A tyrosine at the end of a helix is the landmark of this site, a largely helical surface on an HPt domain-containing protein from Chromatiaceae. The binder is a nanobody of 119 residues.

Target sequence: MSPNPVSQFDSLSARDEESALESAGDDAALAAELFEALIMGLPAEIESLRACLGESDWPGLAEYAHQTRGATRYCGVPALDAAIEALERAARASDPLRCSEGLAQVEVQVKRLVEP

Starting binder: EVQLVESGGGLVQPGRSLTLSCAASGFISRPNLMGWYRQAPGKQRELVAAILDKRTKYADSVKGRFTISRDNAKNSIYLQMNSLRPEDTALYYCARVQFDYDEPPHIVWGQGTQVTVSS

Predicted structure:
């Protein structure tokens, strides 16, 4: 695992409220509700990704990563979304090292999002 | 598409209890976040309680007094409201958040059920 004081994901914002608002059709209340739904669901999504990684289930890992992006693409979380996209790509390539590094980065970006 | 129907609202005295119910109809293939929101006159709608799988979240103003629960066999969620206060007076909405990969997400709302707490 590479040291990470500045990863490609750290240059992206953890939270982009303008993008979240645009995705919600300029409805600020909706944008806030979608973000809360994302935050509520992340622990279960992470557990599923970890389980797939631990079982070397690369197709499952790719599918769960893809499903998680159904939320992260639209909630104004560019760093987390990019990290999950990279994990999905690693899983589709069946690349164990990149998948392990990718999940670790997803967890970093979740922490960055929820622990300012 | 999914439809949500609330029931259980009413007029009650402070300190009393009510149970709200929300039944979902239509095909539900995966758990998504569901919850109760409320809107008092002149105020913005706010989250009261939400549930996804085993996880719950509550607004600070209702913690310890309100309990959200889910009955998967009936495709329903419930809000048990104890120790009701006048400030709990609002129109209460059931909501279900729908995330899709290729389309912007949306929330399905019920029509709302009125809760009035008055001495």
């Amino acid at each position: 695992m590479s040291p990470n004081p500045v990863s490609q994901f750290d240059s992206l914002s953890a939270r982009d409220e303008e993008s979240a608002l645009e995705s919600a059709g300029d409805d600020a209340a909706l944008a806030a509700e979608l973000f809360e739904a994302l935050i509520m669901g992340l622990p279960a999504e992470i557990e599923s990704l970890r389980a797939c990684l631990g079982e070397s289930d690369w197709p499952g890992l790719a599918e769960y990563a893809h499903q998680t992006r159904g939320a992260t693409r639209y909630c104004g979380v560019p760093a987390l979304d990019a990290a999950i996209e990279a994990l999905e790509r690693a899983a589709r390539a069946s690349d164990p090292l990149r998948c392990s590094e990718g999940l670790a980065q997803v967890e970093v970006q979740v922490k960055r999002l929820v622990e300012p | 598409e999914v439809q949500l129907v609330e029931s259980g609202g009413g007029l009650v005295q402070p300190g009393r209890s009510l149970t709200l119910s929300c039944a979902a109809s239509g095909f539900i293939s995966r758990p998504n976040l569901m919850g109760w929101y409320r809107q008092a006159p002149g105020k913005q709608r706010e989250l009261v309680a939400a549930i996804l799988d085993k996880r719950t979240k509550y607004a600070d103003s209702v913690k310890g007094r309100f309990t959200i629960s889910r009955d998967n066999a009936k495709n329903s969620i419930y809000l048990q409201m104890n120790s009701l206060r006048p400030e709990d007076t609002a129109l209460y909405y059931c909501a279900r958040v729908q995330f899709d990969y290729d389309e912007p997400p949306h929330i399905v709302w019920g029509q709302g059920t009125q809760v009035t707490v008055s001495s």

Every structure and outcome here is a computational estimate, and none has been measured. Each variant carries binder mutations made on the best design so far, the incumbent, and is compared with it. Numbering runs sequentially along each chain, with no antibody scheme.

We begin with R55V in CDR2. The starting binder has no reliable pose, so the arginine's contacts are unknown. Calculations indicate that the mutation favors complex formation, and it is kept. V55 rests against target M40, whose nonpolar side chain probably suits valine better than a charged neighbor.

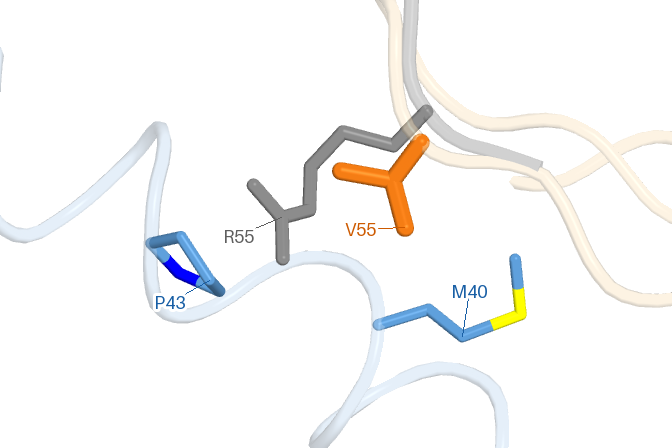
R55V near target M40 and P43, with the old side chain gray, the new one orange and target residues blue. Dashes in these pictures mark polar contacts in a single prediction; some don't hold up in repeat predictions, and the text doesn't count them.

Next come R30S and D53N together. R30, in CDR1, forms a salt bridge with target E45 and touches target Q67, while D53, in CDR2, grazes target A44. Carrying both, the binder is predicted to be far weaker, and it cannot be placed reliably. The lost salt bridge is a plausible cause, but neither mutation is isolated.

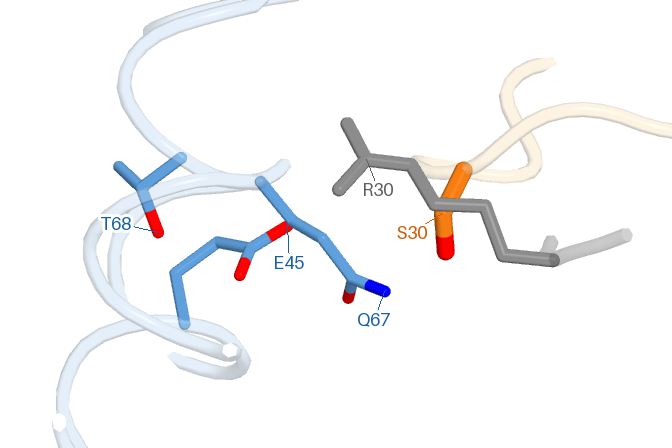
R30S laid onto the earlier pose, with target E45, Q67 and T68.

R30E reverses that arginine's charge, and is paired with P105V, which replaces a CDR3 proline lying against target L34 and Y74. The computed verdict is strongly unfavorable. No dependable pose emerges, and repulsion from target E45, an altered loop or both could be responsible.

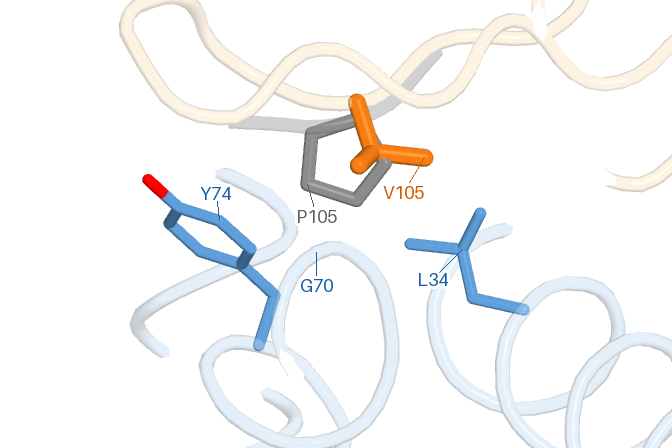
P105V laid onto the earlier pose, with target L34, G70 and Y74.

P105I changes only the proline beside target L34 and Y74. Judged against the incumbent, it confers greatly diminished predicted binding. The pose is unresolved. Since isoleucine is also nonpolar, proline's compact ring and backbone restraint may be what count.

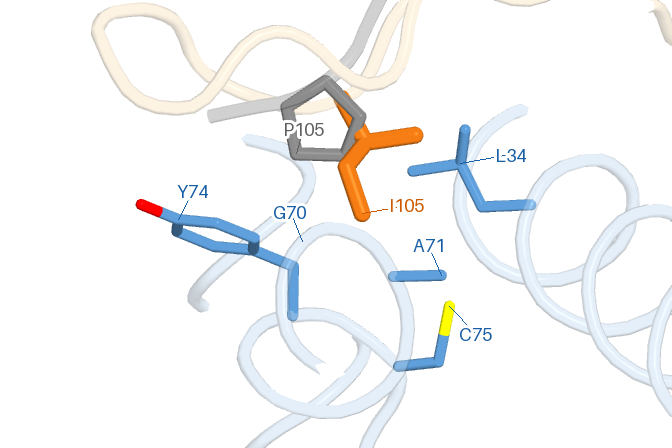
P105I laid onto the earlier pose, with target L34, Y74 and their neighbors.

R30H revisits the partner of target E45, this time alongside Y101N in CDR3. Y101 lies against target H66, R69, G70 and R73, hydrogen bonds to R69, and makes backbone hydrogen bonds to target R73 and Y74. Should the binder carry both mutations, its affinity is expected to fall sharply. Its placement is uncertain, and the loss of either the salt bridge or the aromatic ring could contribute.

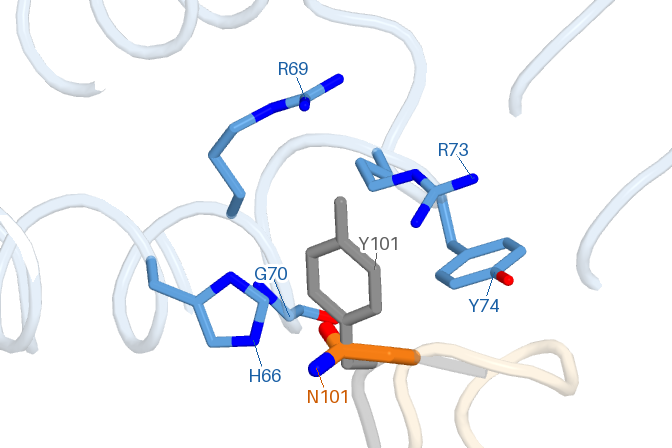
Y101N with target H66, R69, G70, R73 and Y74.

K57Y replaces a CDR2 lysine that lies along target M40 and forms a salt bridge with target E36. Predicted binding suffers badly. There is no trustworthy pose, but tyrosine's inability to pair charges with the glutamate is a likely reason.

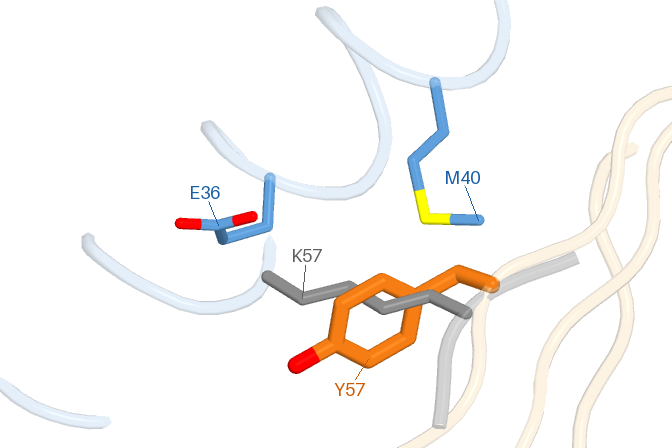
K57Y with target E36 and M40.

E103M alters a CDR3 residue whose contact is a backbone hydrogen bond to target Y74. Calculations find it roughly neutral toward complex formation, so the incumbent stays. The bond persists, as it needs no particular side chain, although binder R30 loses its packing against target Q67.

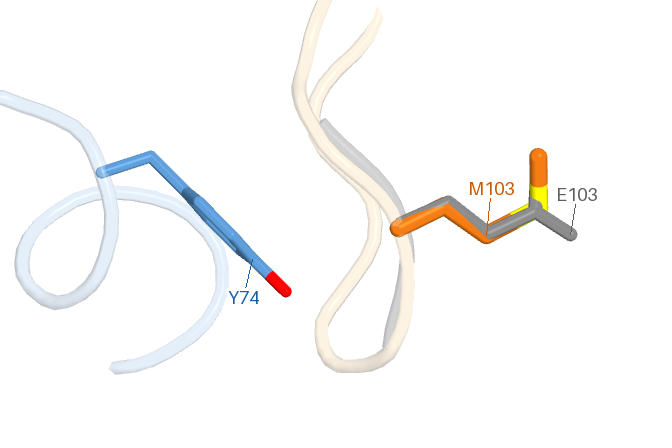
E103M with target Y74.

P104I replaces a CDR3 proline that only brushes target S23 and Y74. With it, the binder is predicted to be about as strong as the incumbent, which stands. Isoleucine makes the same glancing contacts. Adjacent prolines, then, need not be equally sensitive.

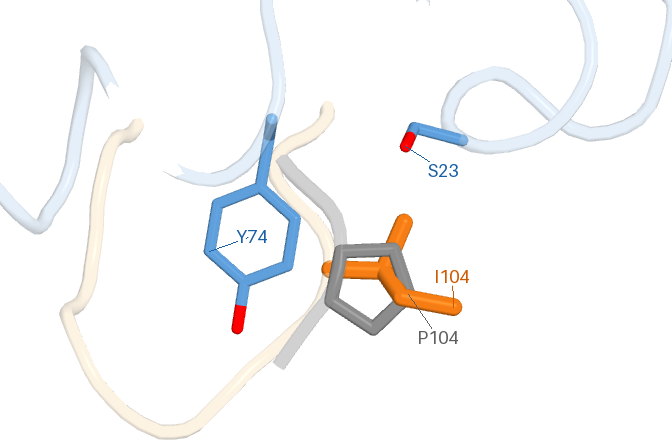
P104I with target S23 and Y74.

Y101L removes the ring lying across target H66, R69, G70 and R73. The modelled verdict is strongly unfavorable. No credible pose remains, which suggests that a branched aliphatic side chain cannot stand in for a broad, flat one here.

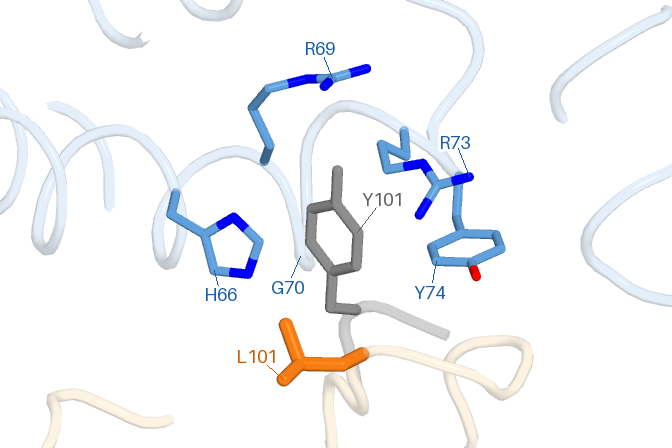
Y101L laid onto the earlier pose, with target H66, R69, G70, R73 and Y74.

D100R reverses a CDR3 charge in marginal contact with target G70 and Y74. Against the incumbent, it confers diminished predicted binding. The pose is uncertain, and such faint original contacts do not explain the loss.

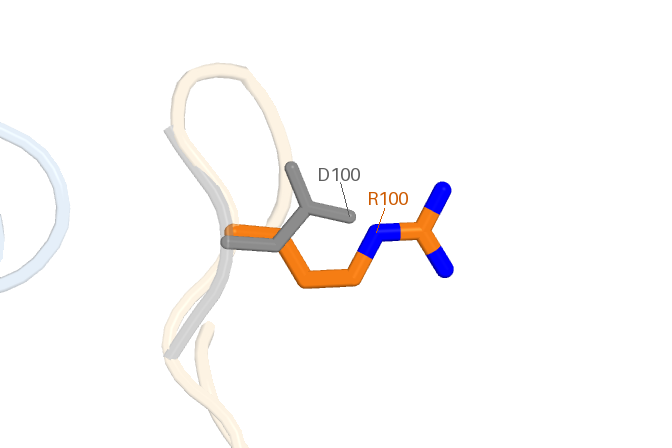
D100R, with no target residue close enough to be drawn.

F99L changes a CDR3 phenylalanine nestled among target L34, A37, G70, A71 and C75. With leucine here, affinity is expected to fall. The variant has no settled pose. These mostly small target residues probably leave a hollow that the ring fills better.

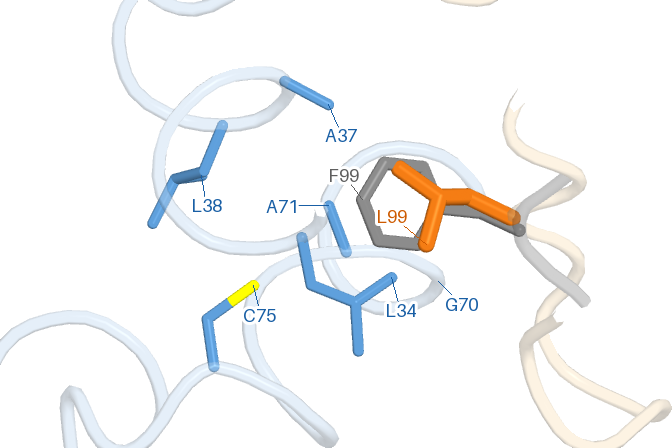
F99L with target L34, A37, L38, G70, A71 and C75.

Now consider L52A with E103V. L52, in CDR2, presses on target G41, and E103 has its backbone bond to target Y74. Predicted binding improves greatly, and both mutations enter the incumbent. A52 meets target M40, V103 keeps the backbone bond, and binder D53 now packs against target A44. A smaller residue at 52 may let CDR2 settle closer, though this pair alone cannot assign credit.

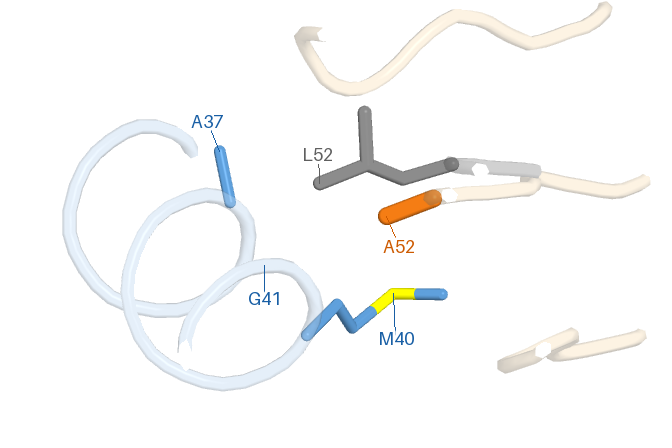
L52A with target A37, M40 and G41.

V103E restores glutamate at the position bonded to target Y74. Calculations indicate little effect on complex formation, and V103 stays. The backbone bond again survives. This reversion isolates L52A as the likely source of the preceding gain.

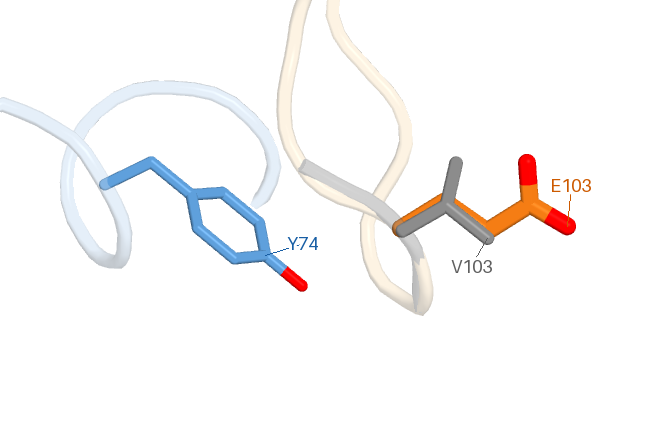
V103E with target Y74.

D102I and P104M change two lightly engaged CDR3 residues: D102 skims target R73 and Y74, and P104 skims target S23 and Y74. Carrying both, the binder is predicted to be weaker. Yet I102 gains a backbone hydrogen bond to target Y74, and M104 lies against target S23 and A24. The contacts leave this result unexplained.

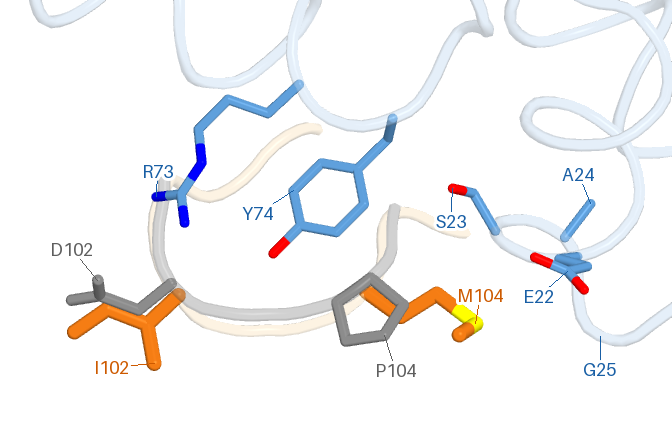
D102I and P104M with target E22 through G25, R73 and Y74.

R30E now appears alone. In this incumbent, R30 pairs with target E45 and hydrogen bonds to the backbone of target Q67. The computed verdict is strongly unfavorable. E30 sits close to target E45, probably turning attraction into repulsion, and binder framework residue Y37 loses its packing against target E33.

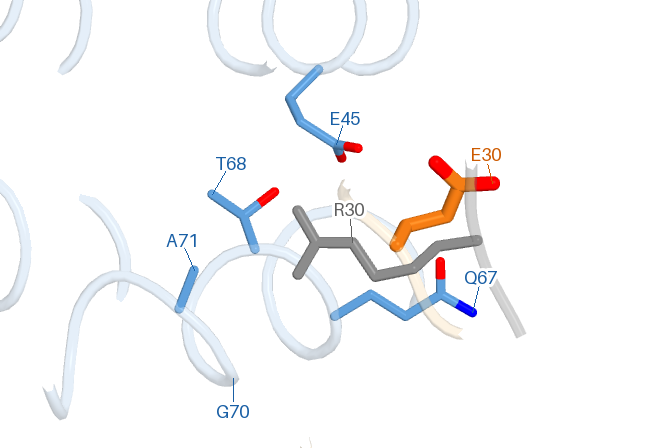
R30E with target E45, Q67, T68, G70 and A71.

L33V shortens a CDR1 side chain touching target A37 and M40. Judged against the incumbent, it confers improved predicted binding and is carried forward. V33 retains only target A37, with which binder F99 loses contact. Relief of crowding is possible, but the contacts alone do not account for the gain.

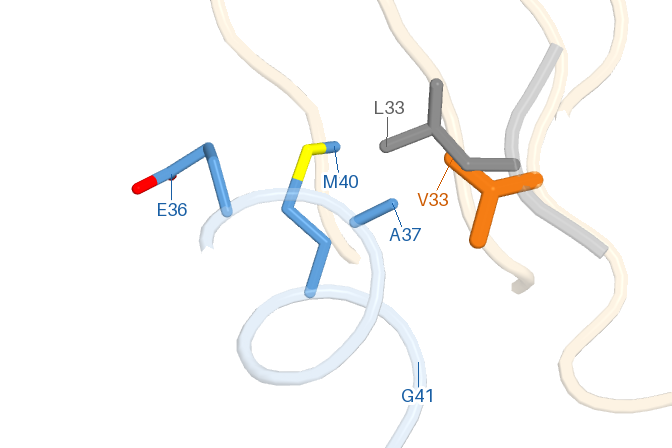
L33V with target E36, A37, M40 and G41.

K57V replaces the lysine that touches target M40 and pairs with target E36. Should the binder carry it, affinity is expected to drop steeply. The binder adopts a different pose, with V57 against target P43, A44 and E47. Together with K57Y, this suggests that the salt bridge helps hold CDR2 in register.

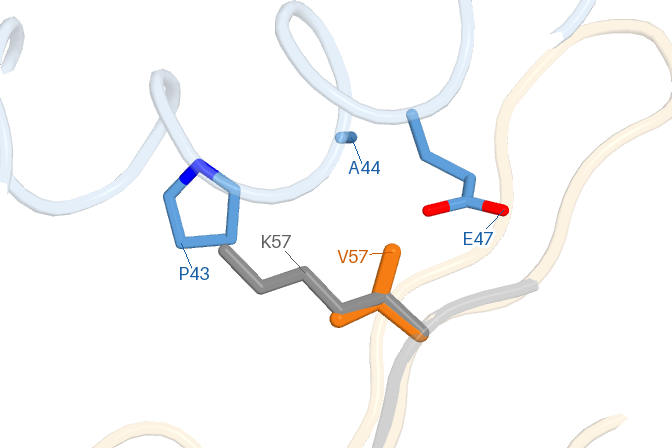
K57V with the old binder laid onto the new pose, near target P43, A44 and E47.

Y101F removes the hydroxyl from the tyrosine that rests on target H66, R69 and R73 and hydrogen bonds to R69. Predicted binding is essentially unaffected, and Y101 stays. F101 loses that bond but keeps the packing and the backbone bonds to target R73 and Y74. Set beside leucine and asparagine, it points to the aromatic ring as the useful feature.

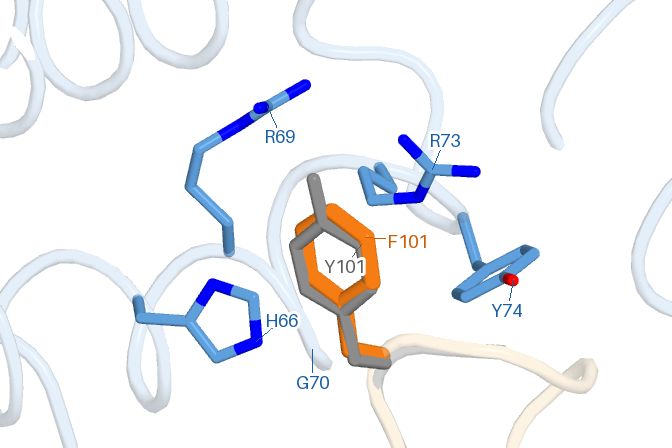
Y101F with target H66, R69, G70, R73 and Y74.

The best design overall carries L33V, L52A, R55V and E103V, and is predicted to bind far better than the start, with a well-defined interface.

Final binder: EVQLVESGGGLVQPGRSLTLSCAASGFISRPNVMGWYRQAPGKQRELVAAIADKVTKYADSVKGRFTISRDNAKNSIYLQMNSLRPEDTALYYCARVQFDYDVPPHIVWGQGTQVTVSS

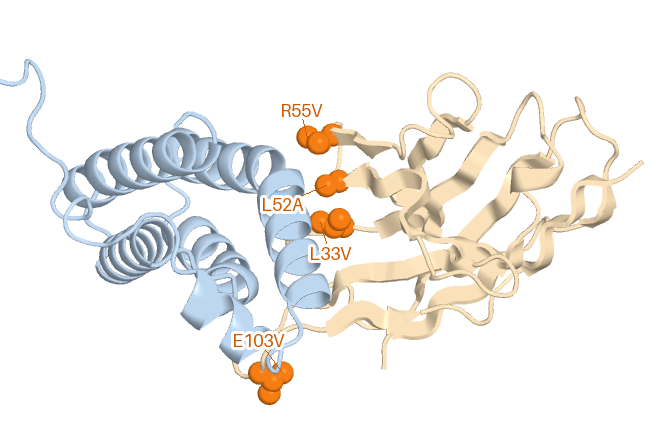
The final complex, with the target pale blue, the binder pale orange and side chains that differ from the start as orange spheres.

For this target, the predictions favor positive side chains at binder positions 30 and 57, with arginine facing target E45 and lysine facing target E36. Along the helix bearing target A37, M40 and G41, they favor compact nonpolar residues: the binder's V33, A52 and V55. In CDR3 they favor phenylalanine at 99 over target G70 and A71, an aromatic ring at 101 against target H66, R69 and R73, and proline at 105 beside target L34 and Y74. Binder position 103 works through its backbone and accepts varied side chains, while 104 tolerates isoleucine.

On the binder, the predictions argue against reversing the charge at 30 or 100, removing it at 57, trading either CDR3 aromatic for leucine, replacing P105, or combining D102I with P104M. They also argue against bulk at 33, 52 and 55, where the target helix appears to suit a close approach by small side chains.